# Reading a nanobody interface on a bacterial ribonuclease P protein

The surface our nanobody covers is one face of a β-sheet, a neighbouring helix and several loops rich in arginine. It belongs to the protein component of bacterial ribonuclease P, the enzyme that trims precursor tRNAs. All structures and outcomes here come from computation, and none has been measured in an assay.

Target: MKKFALEKQQRIKREAEFKKIMEKGKSYADKYLVVYVLEKSSQINPLTSSSKEVTQEGESRLPRMGLSVSRRIGKAVIRNRIKRWMREVFRLHQSRLKDRMEIILIARSSAKELVDYFEMEKRILHLWGKARIVRN

Starting nanobody: QVKLQESGGGLVQPGESLTLSCAVSVRTFSVYPVGWYRQAPGKQREMVASIYTNGNTDYLDSVKGRFTVSRDNTKNTVKLQMNSLKPEDTAIYYCNALFVSSRGGTEYWGQGTQVTVSS

Predicted complex (target, then binder):
């Protein structure tokens, strides 16, 4: 119960990382959202393939998520609410994701039509299913 | 300042082909995903085909094998080759490009081009 927290290392914020995931990853979309997914395990570095670069052994396997919400969606209150829902879905469902997934989740202009957390959850989980990044 | 211009729509008979073209006004569009969407009267807009910067594509199940999306970065265009057209493909077709950064994203849509497949 107490460890559904989104760790600081799980957040993708730098522009260079966004661009790399978008260039090398795959994307899937519906009316409301676009998701880019990239699995890092295909990158092998002999000098850093051990856990030496990671402060904690499990953190290199944790999924990472970045958000993008268009300024055209609306005012900051609306955009921040959408961002909060997107982060909450990731926080609550991240254990379902395959190891080492990097995800960019983009809210499209029509995302303002989503009325609550549960509609956002439904759309995100559907796209994760399409992307085949959920375990089992 | 990003502008999208669709062309190539028209009226055709079942079984015929059309090529839609989307001109994108930005030289860096190779970073953006570009998608084709369609909307029939009384229906929701749906994704038809998308092409990504690495050349990978994705298609609506009902058009797989009939439609092919391709990108020409030298002409800043994305094309949708539509073969074996059916009356159910009748719709307004829109191209969509998404410019995304860590600070937010901007979605661009064209004005749409009508495709009508007579029944």
């Amino acid at each position: 119960m107490k460890k559904f927290a989104l760790e600081k290392q799980q957040r993708i914020k730098r522009e260079a990382e966004f661009k790399k995931i978008m260039e090398k990853g795959k994307s899937y979309a519906d009316k409301y959202l676009v998701v880019y997914v990239l699995e890092k395990s295909s990158q092998i570095n002999p000098l850093t393939s051990s856990s030496k670069e990671v402060t904690q052994e499990g953190e290199s396997r944790l999924p990472r998520m970045g958000l993008s919400v268009s300024r055209r969606i609306g005012k900051a209150v609306i955009r921040n609410r959408i961002k909060r829902w997107m982060r909450e879905v990731f926080r609550l469902h991240q254990s379902r994701l395959k190891d080492r997934m990097e995800i960019i989740l983009i809210a499209r202009s029509s995302a303002k039509e989503l009325v609550d957390y549960f509609e956002m959850e439904k759309r995100i989980l559907h796209l994760w299913g399409k992307a085949r990044i959920v375990r089992n | 300042q990003v502008k999208l211009q669709e062309s190539g729509g028209g009226l055709v008979q079942p079984g015929e082909s059309l090529t839609l073209s989307c001109a994108v006004s930005v030289r860096t569009f190779s970073v953006y995903p570009v998608g084709w969407y369609r909307q029939a009267p009384g229906k929701q807009r749906e994704m038809v085909a998308s092409i990504y910067t690495n050349g990978n594509t994705d298609y609506l199940d009902s058009v797989k094998g009939r439609f092919t999306v391709s990108r020409d970065n030298t002409k800043n265009t994305v094309k949708l080759q539509m073969n074996s057209l059916k009356p159910e493909d009748t719709a307004i077709y829109y191209c969509n490009a998404l410019f995304v950064s860590s600070r937010g994203g901007t979605e661009y849509w064209g004005q749409g081009t009508q495709v009508t497949v007579s029944s």

Numbering runs sequentially along each chain and follows no antibody scheme. At the start, the binder's CDR3 makes most of the contacts, reaching target Glu15, Phe18, Met22, Ser68 and Arg108, among others. Each mutant is compared with its parent, the best design so far. Substitutions are always in the binder.

## 1. Leu98 to Pro, Ser101 to Asp, Gly104 to Asn

In CDR3, Leu98 grazes target Val34 and Ile106, while the backbones of Ser101 and Gly104 hydrogen-bond to target Ser68. Would these substitutions be a step backward?

Prediction: Yes, binding worsens. The mutant has no reliable pose, so we keep the parent. Proline restricts the backbone and the other two add bulk or charge near Ser68, but we cannot say which matters.

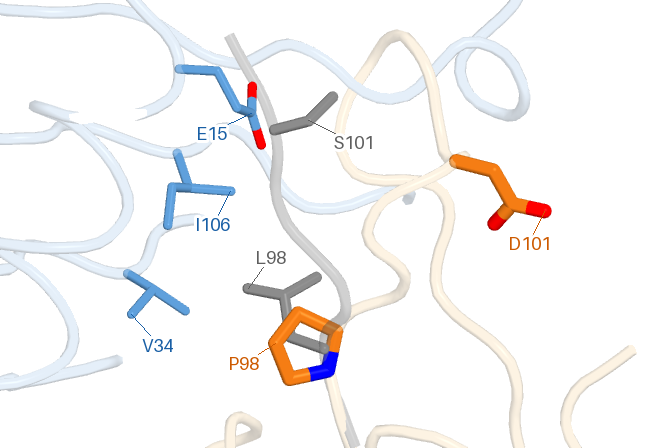
Leu98 to Pro and Ser101 to Asp, overlaid on the parent's pose near target Glu15, Val34 and Ile106, with old side chains gray, new ones orange and target residues blue. Dashes in these pictures mark polar contacts in a single prediction; only those that persist from model to model count as bonds in the text.

## 2. Gly104 to Thr

Gly104 holds target Ser68 through its backbone. How would binding shift if the binder took on threonine here?

Prediction: It would likely weaken. Again no convincing pose emerges, and the parent stays. This stretch of CDR3 probably needs glycine's smallness or backbone freedom, which threonine and asparagine both lack.

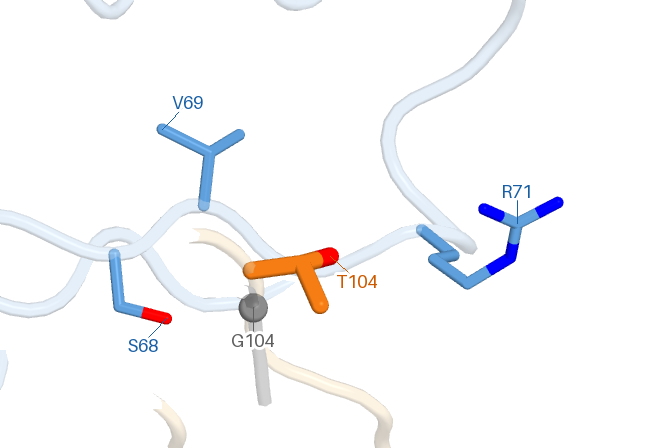
Gly104 to Thr, with target Ser68, Val69 and Arg71.

## 3. Asn56 to Tyr, Ser102 to Asn, Thr106 to Arg

Asn56 in CDR2 brushes target Lys26. In CDR3, Ser102 hydrogen-bonds to target Glu15 and the Lys13 backbone and rests on Phe18, while Thr106 lies against target Arg72. Is this set beneficial, detrimental or neutral?

Prediction: Detrimental. The binder cannot be placed with confidence, and the parent stands. An arginine beside Arg72 could be repelled, though all three side chains grow and any might be responsible.

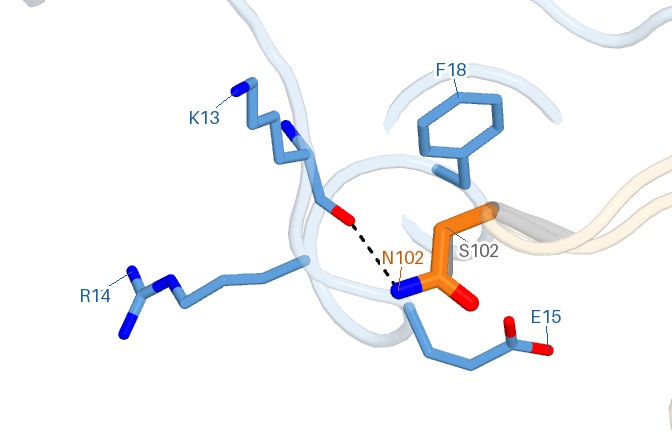
Ser102 to Asn, with target Lys13, Arg14, Glu15 and Phe18.

## 4. Ser102 to Ala, Gly105 to Ser

Ser102 contacts target Lys13, Glu15 and Phe18, and the Gly105 backbone bonds to target Ser68 and Ser70. Is binding better after these substitutions, or not?

Prediction: Better, yes, and this mutant becomes the parent. Ala102 gives up the hydroxyl's bonds but keeps the backbone bond to Glu15 and nestles against Glu15 and Phe18. Ser105 still bonds to Ser68 and Ser70, and pairs backbone to backbone with target Val69 and Arg71. That strand-like pairing may secure the loop, although the two substitutions are not tested apart.

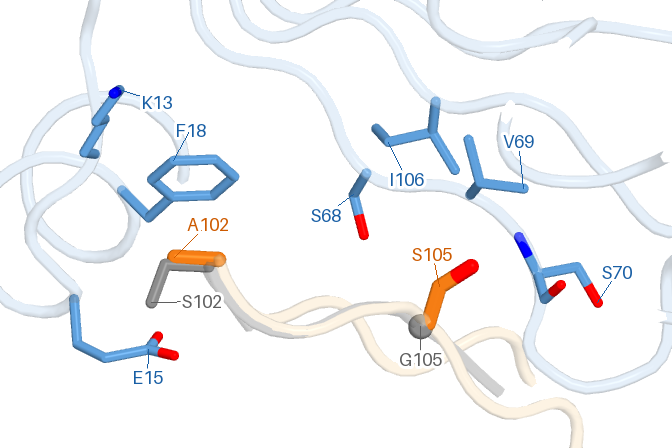
Ser102 to Ala and Gly105 to Ser, with target Glu15, Phe18, Ser68, Val69 and Ser70.

## 5. Leu98 to Lys, Arg103 to Lys

Leu98 lightly meets target Val34 and Ile106, and Arg103 sits near the like charge of target Arg71. Suppose both become lysine. What happens to binding?

Prediction: It probably weakens greatly. No dependable pose remains, so the parent is kept. Lys103 preserves the existing charge, whereas Lys98 brings a new one to a nonpolar patch, making it the likelier, though unproven, cause.

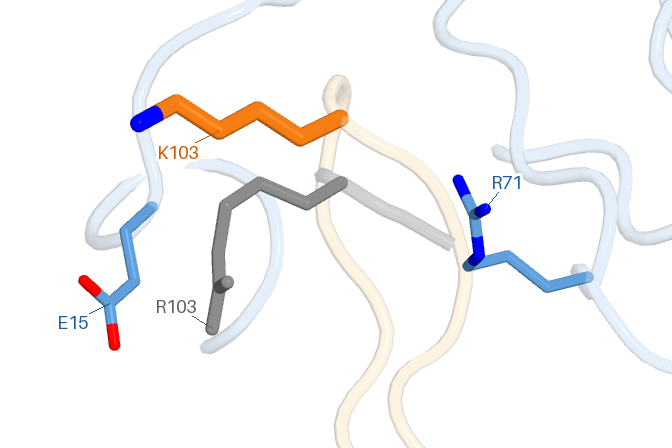
Arg103 to Lys, with target Glu15 and Arg71.

## 6. Phe99 to Arg

Phe99 lies in CDR3 but has no lasting contact with the target. Would arginine be a step backward?

Prediction: No, more like standing still, and we keep the parent. Arg99 makes no stable contact either, which probably explains why such different chemistry is tolerated.

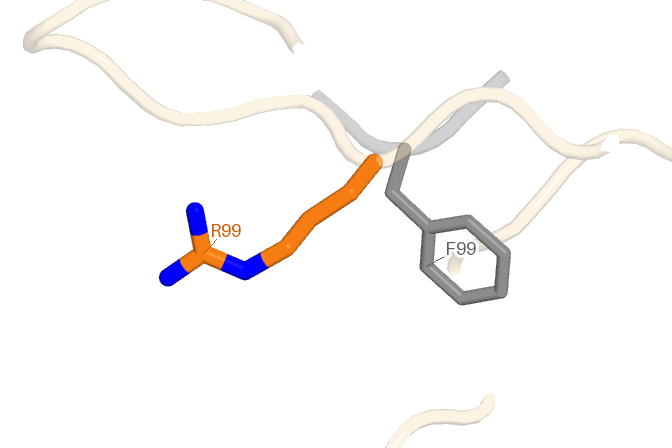
Phe99 to Arg, with no target residue close enough to draw.

## 7. Val31 to Leu, Tyr32 to Leu

In CDR1, Val31 skims target Met22 and Glu23, and Tyr32 has no regular partner. How would binding shift with leucine at both positions?

Prediction: It would probably not shift, so the parent stays. Leu31 settles against Glu23 while Leu32 remains unengaged. A little packing on a charged side chain seems to be worth little.

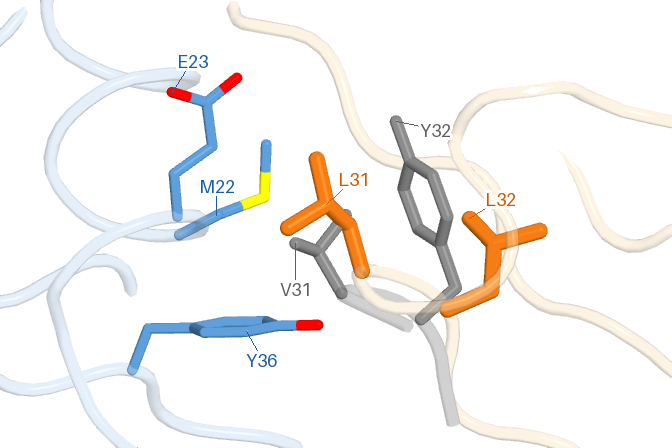
Val31 to Leu and Tyr32 to Leu, with target Met22, Glu23 and Tyr36.

## 8. Pro33 to Arg

Pro33 in CDR1 just reaches target Tyr36. Which label fits arginine here: beneficial, detrimental or neutral?

Prediction: Detrimental, and the parent is retained. Arg33 only grazes target Ser27, Val34 and Tyr36. Binder Tyr52 and Asn54 gain hydrogen bonds to target Ser27 and Glu23 respectively, while binder Glu107 loses one to target Ser109. These contacts do not clearly explain the decline; proline's rigidity may help shape the loop.

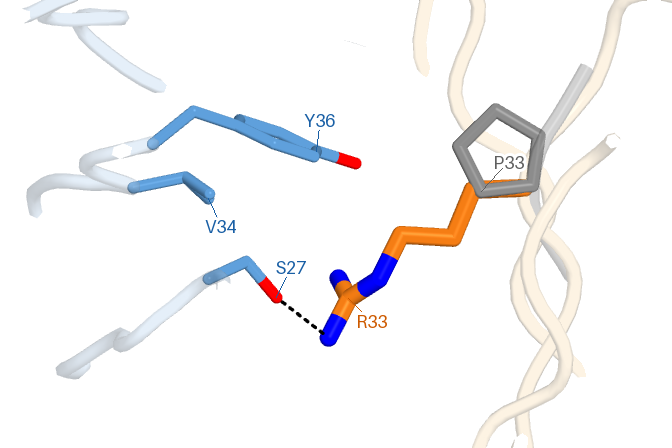
Pro33 to Arg, with the old binder overlaid on the new pose near target Ser27, Val34 and Tyr36.

## 9. Thr53 to Ser

Thr53 in CDR2 makes glancing contact with target Tyr36. Is binding better with serine, or not?

Prediction: Not better; about unchanged. Ser53 hydrogen-bonds to the backbone of target Met22, but that bond alone seems insufficient. The parent stays.

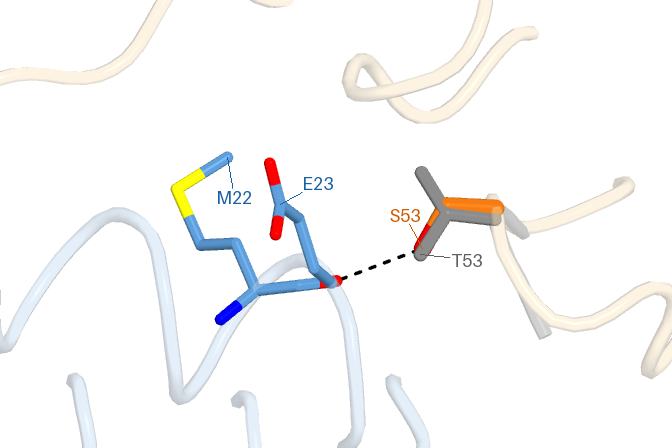
Thr53 to Ser, with the old binder overlaid on the new pose near target Met22 and Glu23.

## 10. Thr53 to Asn, Asn54 to Leu, Phe99 to Arg

Thr53 grazes target Tyr36, Asn54 brushes target Lys26 and Ser27, and Phe99 is unengaged. Suppose all three are replaced. What happens to binding?

Prediction: It likely improves, and all three carry forward. Asn53 bonds to the backbones of target Met22, Gly25 and Ser27 and to the Ser27 side chain, while resting on Tyr36. Its amide can both donate and accept hydrogen bonds, which suits an exposed backbone. Leu54 lies on Lys26, and binder Tyr32 now meets Met22. Arg99 still has no partner and was neutral alone, so the CDR2 pair probably supplies the gain.

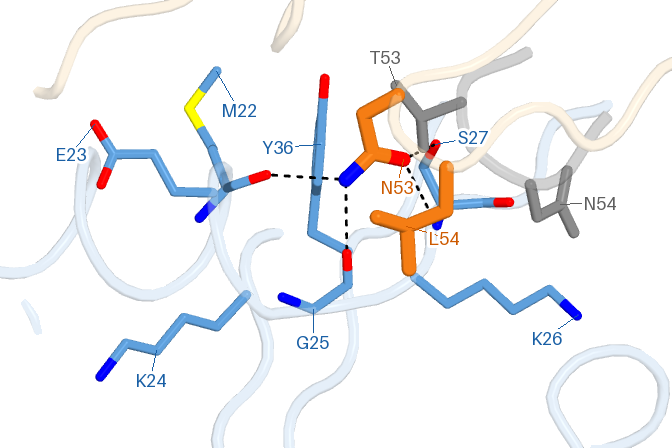
Thr53 to Asn and Asn54 to Leu, with target Met22, Gly25, Lys26, Ser27 and Tyr36.

## 11. Asn56 to Ser, Asn96 to Asp, Glu107 to Tyr

Asn56 now rests on target Lys26 and bonds to the Ser27 backbone. In CDR3, Asn96 grazes target Arg108, while Glu107 forms a salt bridge with Arg108 and a hydrogen bond with target Ser109. Would this set be a step backward?

Prediction: Yes, binding worsens sharply, and we keep the parent. The pose shifts. Ser56 retains only the Ser27 bond, Asp96 finds no partner, and Tyr107 leans on target Ser70. Binder Tyr32, Leu98 and Ala102 also lose packing. Removing the salt bridge is a plausible cause, but it is not isolated.

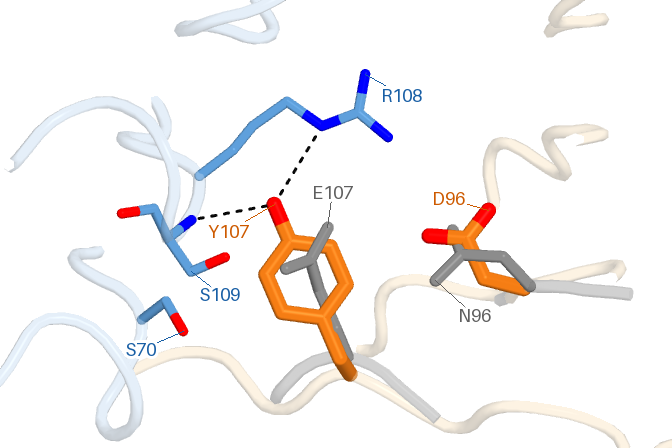
Glu107 to Tyr and Asn96 to Asp, with target Ser70, Arg108 and Ser109.

## 12. Leu98 to Tyr, Val100 to Trp, Ala102 to Asn

Leu98 sits on target Val34, Val100 on target Phe18, Met22 and Ile106, and Ala102 on target Glu15 and Phe18. How would binding shift with these larger side chains?

Prediction: It would likely weaken a great deal, so the parent stands. Tyr98 extends to target Arg108. Trp100 adds target Val34 and Tyr36 but leaves Phe18, and Asn102 trades the Glu15 bond for one to the target's Lys13 backbone. Binder Tyr52 and Asn96 gain contacts, while Tyr32 loses Met22. Despite the added contacts, the patch may be too tight for this much bulk.

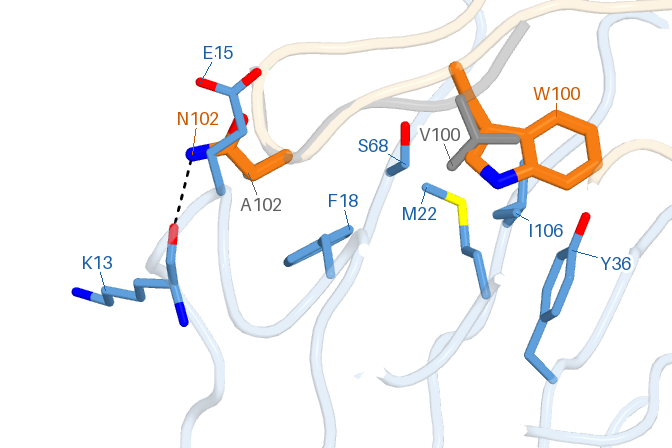
Ala102 to Asn and Val100 to Trp, with target Lys13, Glu15, Phe18, Met22, Tyr36 and Ile106.

## 13. Thr28 to Ser

Thr28 in CDR1 has no consistent contact with the target. Is serine here beneficial, detrimental or neutral?

Prediction: Beneficial, and Ser28 carries forward. It has no consistent contact either, so the interface offers no explanation.

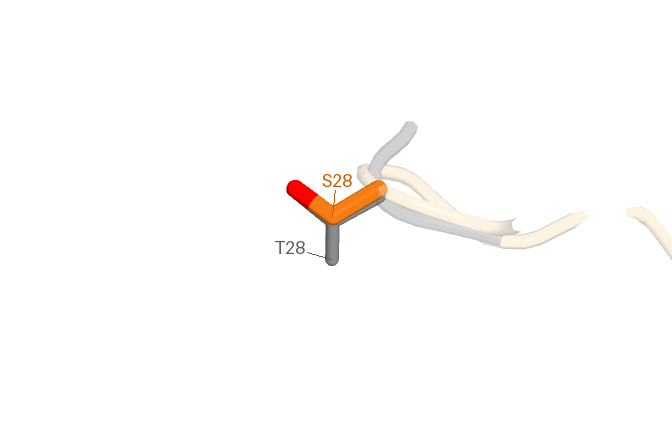
Thr28 to Ser, with no target residue near enough to show.

## 14. Pro33 to Arg, Asn56 to Thr, Asp58 to Glu

Pro33 skims target Val34 and Tyr36. In CDR2, Asn56 holds target Lys26 and Ser27, and Asp58 forms a salt bridge with target Lys130. Is binding better after these substitutions, or not?

Prediction: No, it is worse, and the parent stays. The pose moves, leaving Arg33 near the like charge of target Arg72, Thr56 with only light contacts, and Glu58 paired with target Arg108. Binder Val31 and Tyr52 lose contacts too. Arg33 was unfavorable alone, so it may contribute here.

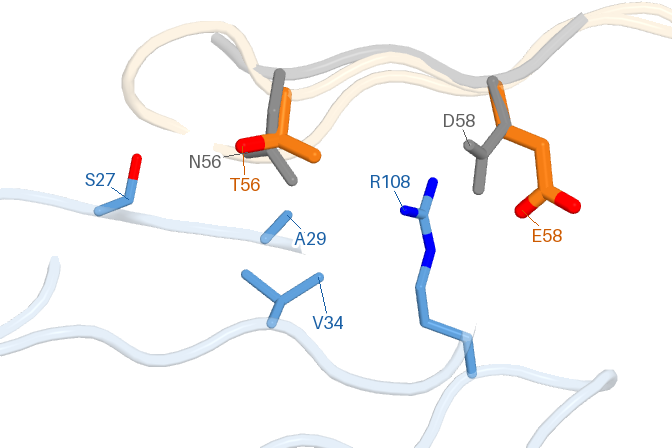
Asn56 to Thr and Asp58 to Glu, with the old binder overlaid on the new pose near target Ser27, Ala29, Val34 and Arg108.

## 15. Asn96 to Thr

In this parent, Asn96 hydrogen-bonds to target Arg108. Suppose threonine takes its place. What happens to binding?

Prediction: It likely improves, giving us a new parent. Thr96 has no persistent target contact, but binder Glu107 gains a bond to target Ser70 and packs against Ser109. The benefit may be indirect, with the strand-favoring threonine helping to position CDR3.

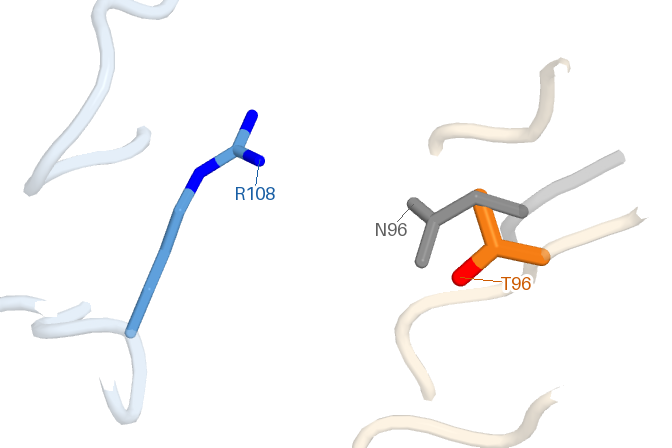
Asn96 to Thr, with target Arg108.

## 16. Leu54 to Asn

Leu54 lies against target Lys26. Would restoring the original asparagine be a step backward?

Prediction: Yes, binding worsens, so leucine stays. Asn54 still meets Lys26, but binder Asn56 loses its packing there, Val100 leaves target Phe18, and Glu107 loses target Ser70. Leucine probably suits the hydrocarbon stem of the lysine better and steadies the wider interface.

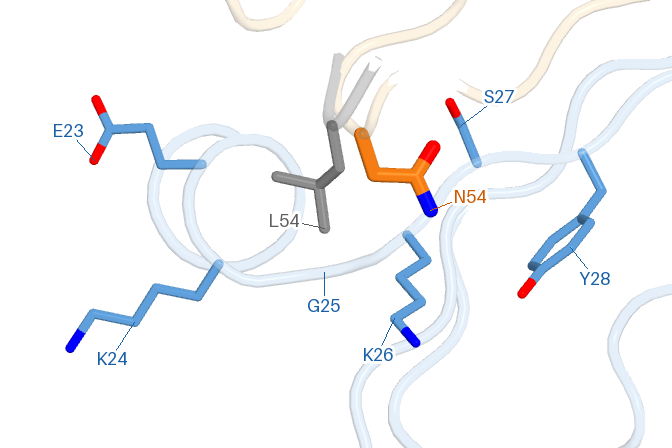
Leu54 to Asn, with target Gly25, Lys26 and Ser27.

## 17. Tyr52 to Arg, Asp58 to Ser

In CDR2, Tyr52 covers target Ser27 and Ala29, and Asp58 pairs with target Lys130. How would binding shift with these substitutions?

Prediction: It would likely weaken severely, and the parent is kept. Arg52 contacts Ser27 but leaves Ala29, and Ser58 loses the salt bridge. Binder Asn53, Ser105 and Glu107 each lose a hydrogen bond, though Ser105 gains another. Both substitutions make the binder more positive against a basic target, a plausible shared cause.

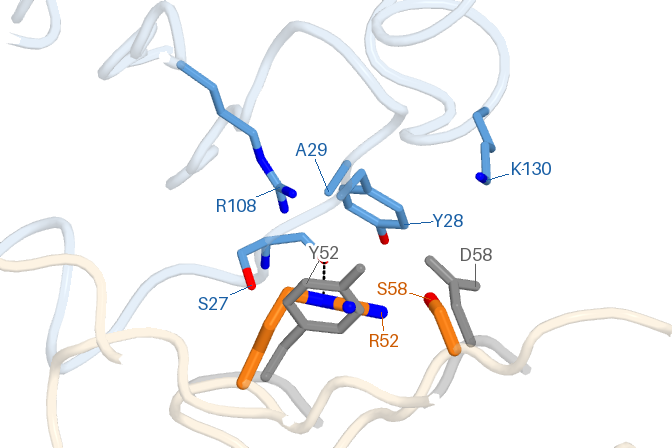
Tyr52 to Arg and Asp58 to Ser, with target Ser27, Ala29, Arg108 and Lys130.

## What does this target want?

The best design is mutant 15, which has a confidently modelled interface and is predicted to bind far better than the starting nanobody. It carries Ser28, Asn53, Leu54, Thr96, Arg99, Ala102 and Ser105.

Final nanobody: QVKLQESGGGLVQPGESLTLSCAVSVRSFSVYPVGWYRQAPGKQREMVASIYNLGNTDYLDSVKGRFTVSRDNTKNTVKLQMNSLKPEDTAIYYCTALRVSARGSTEYWGQGTQVTVSS

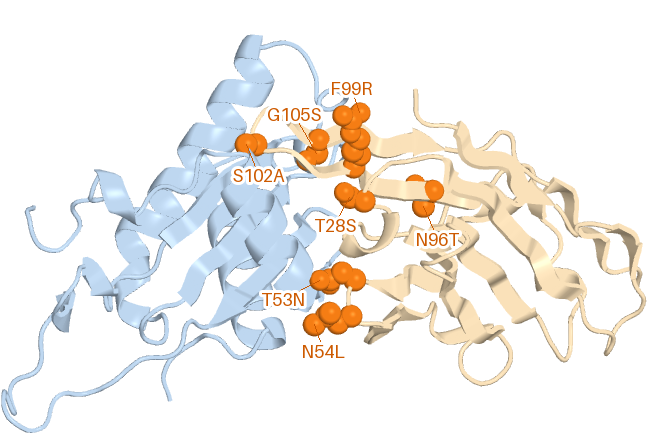
The final complex, with the target pale blue, the binder pale orange and side chains that differ from the start as orange spheres.

In CDR3, the predictions favor modest nonpolar side chains on the target's hydrophobic patch: Leu98 on Val34, Val100 on Phe18, Met22 and Ile106, and Ala102 on Phe18. They also favor backbone bonding from binder Ser101, Gly104 and Ser105 to the target stretch from Ser68 to Arg71.

In CDR2, they favor an amide at 53 for the target backbone around Gly25, leucine at 54 for target Lys26, and keeping Tyr52 and Asn56 beside target Ser27. Acidic side chains appear to suit binder positions 58, by target Lys130, and 107, by target Arg108 and Ser109, although neither was changed alone. Binder Ser28 and Thr96 are preferred without steady contact, and position 99 accepts phenylalanine or arginine.

The predictions argue against replacing binder Gly104, putting arginine at 33, enlarging 98, 100 and 102 together, or adding positive charge where the binder meets this already basic surface.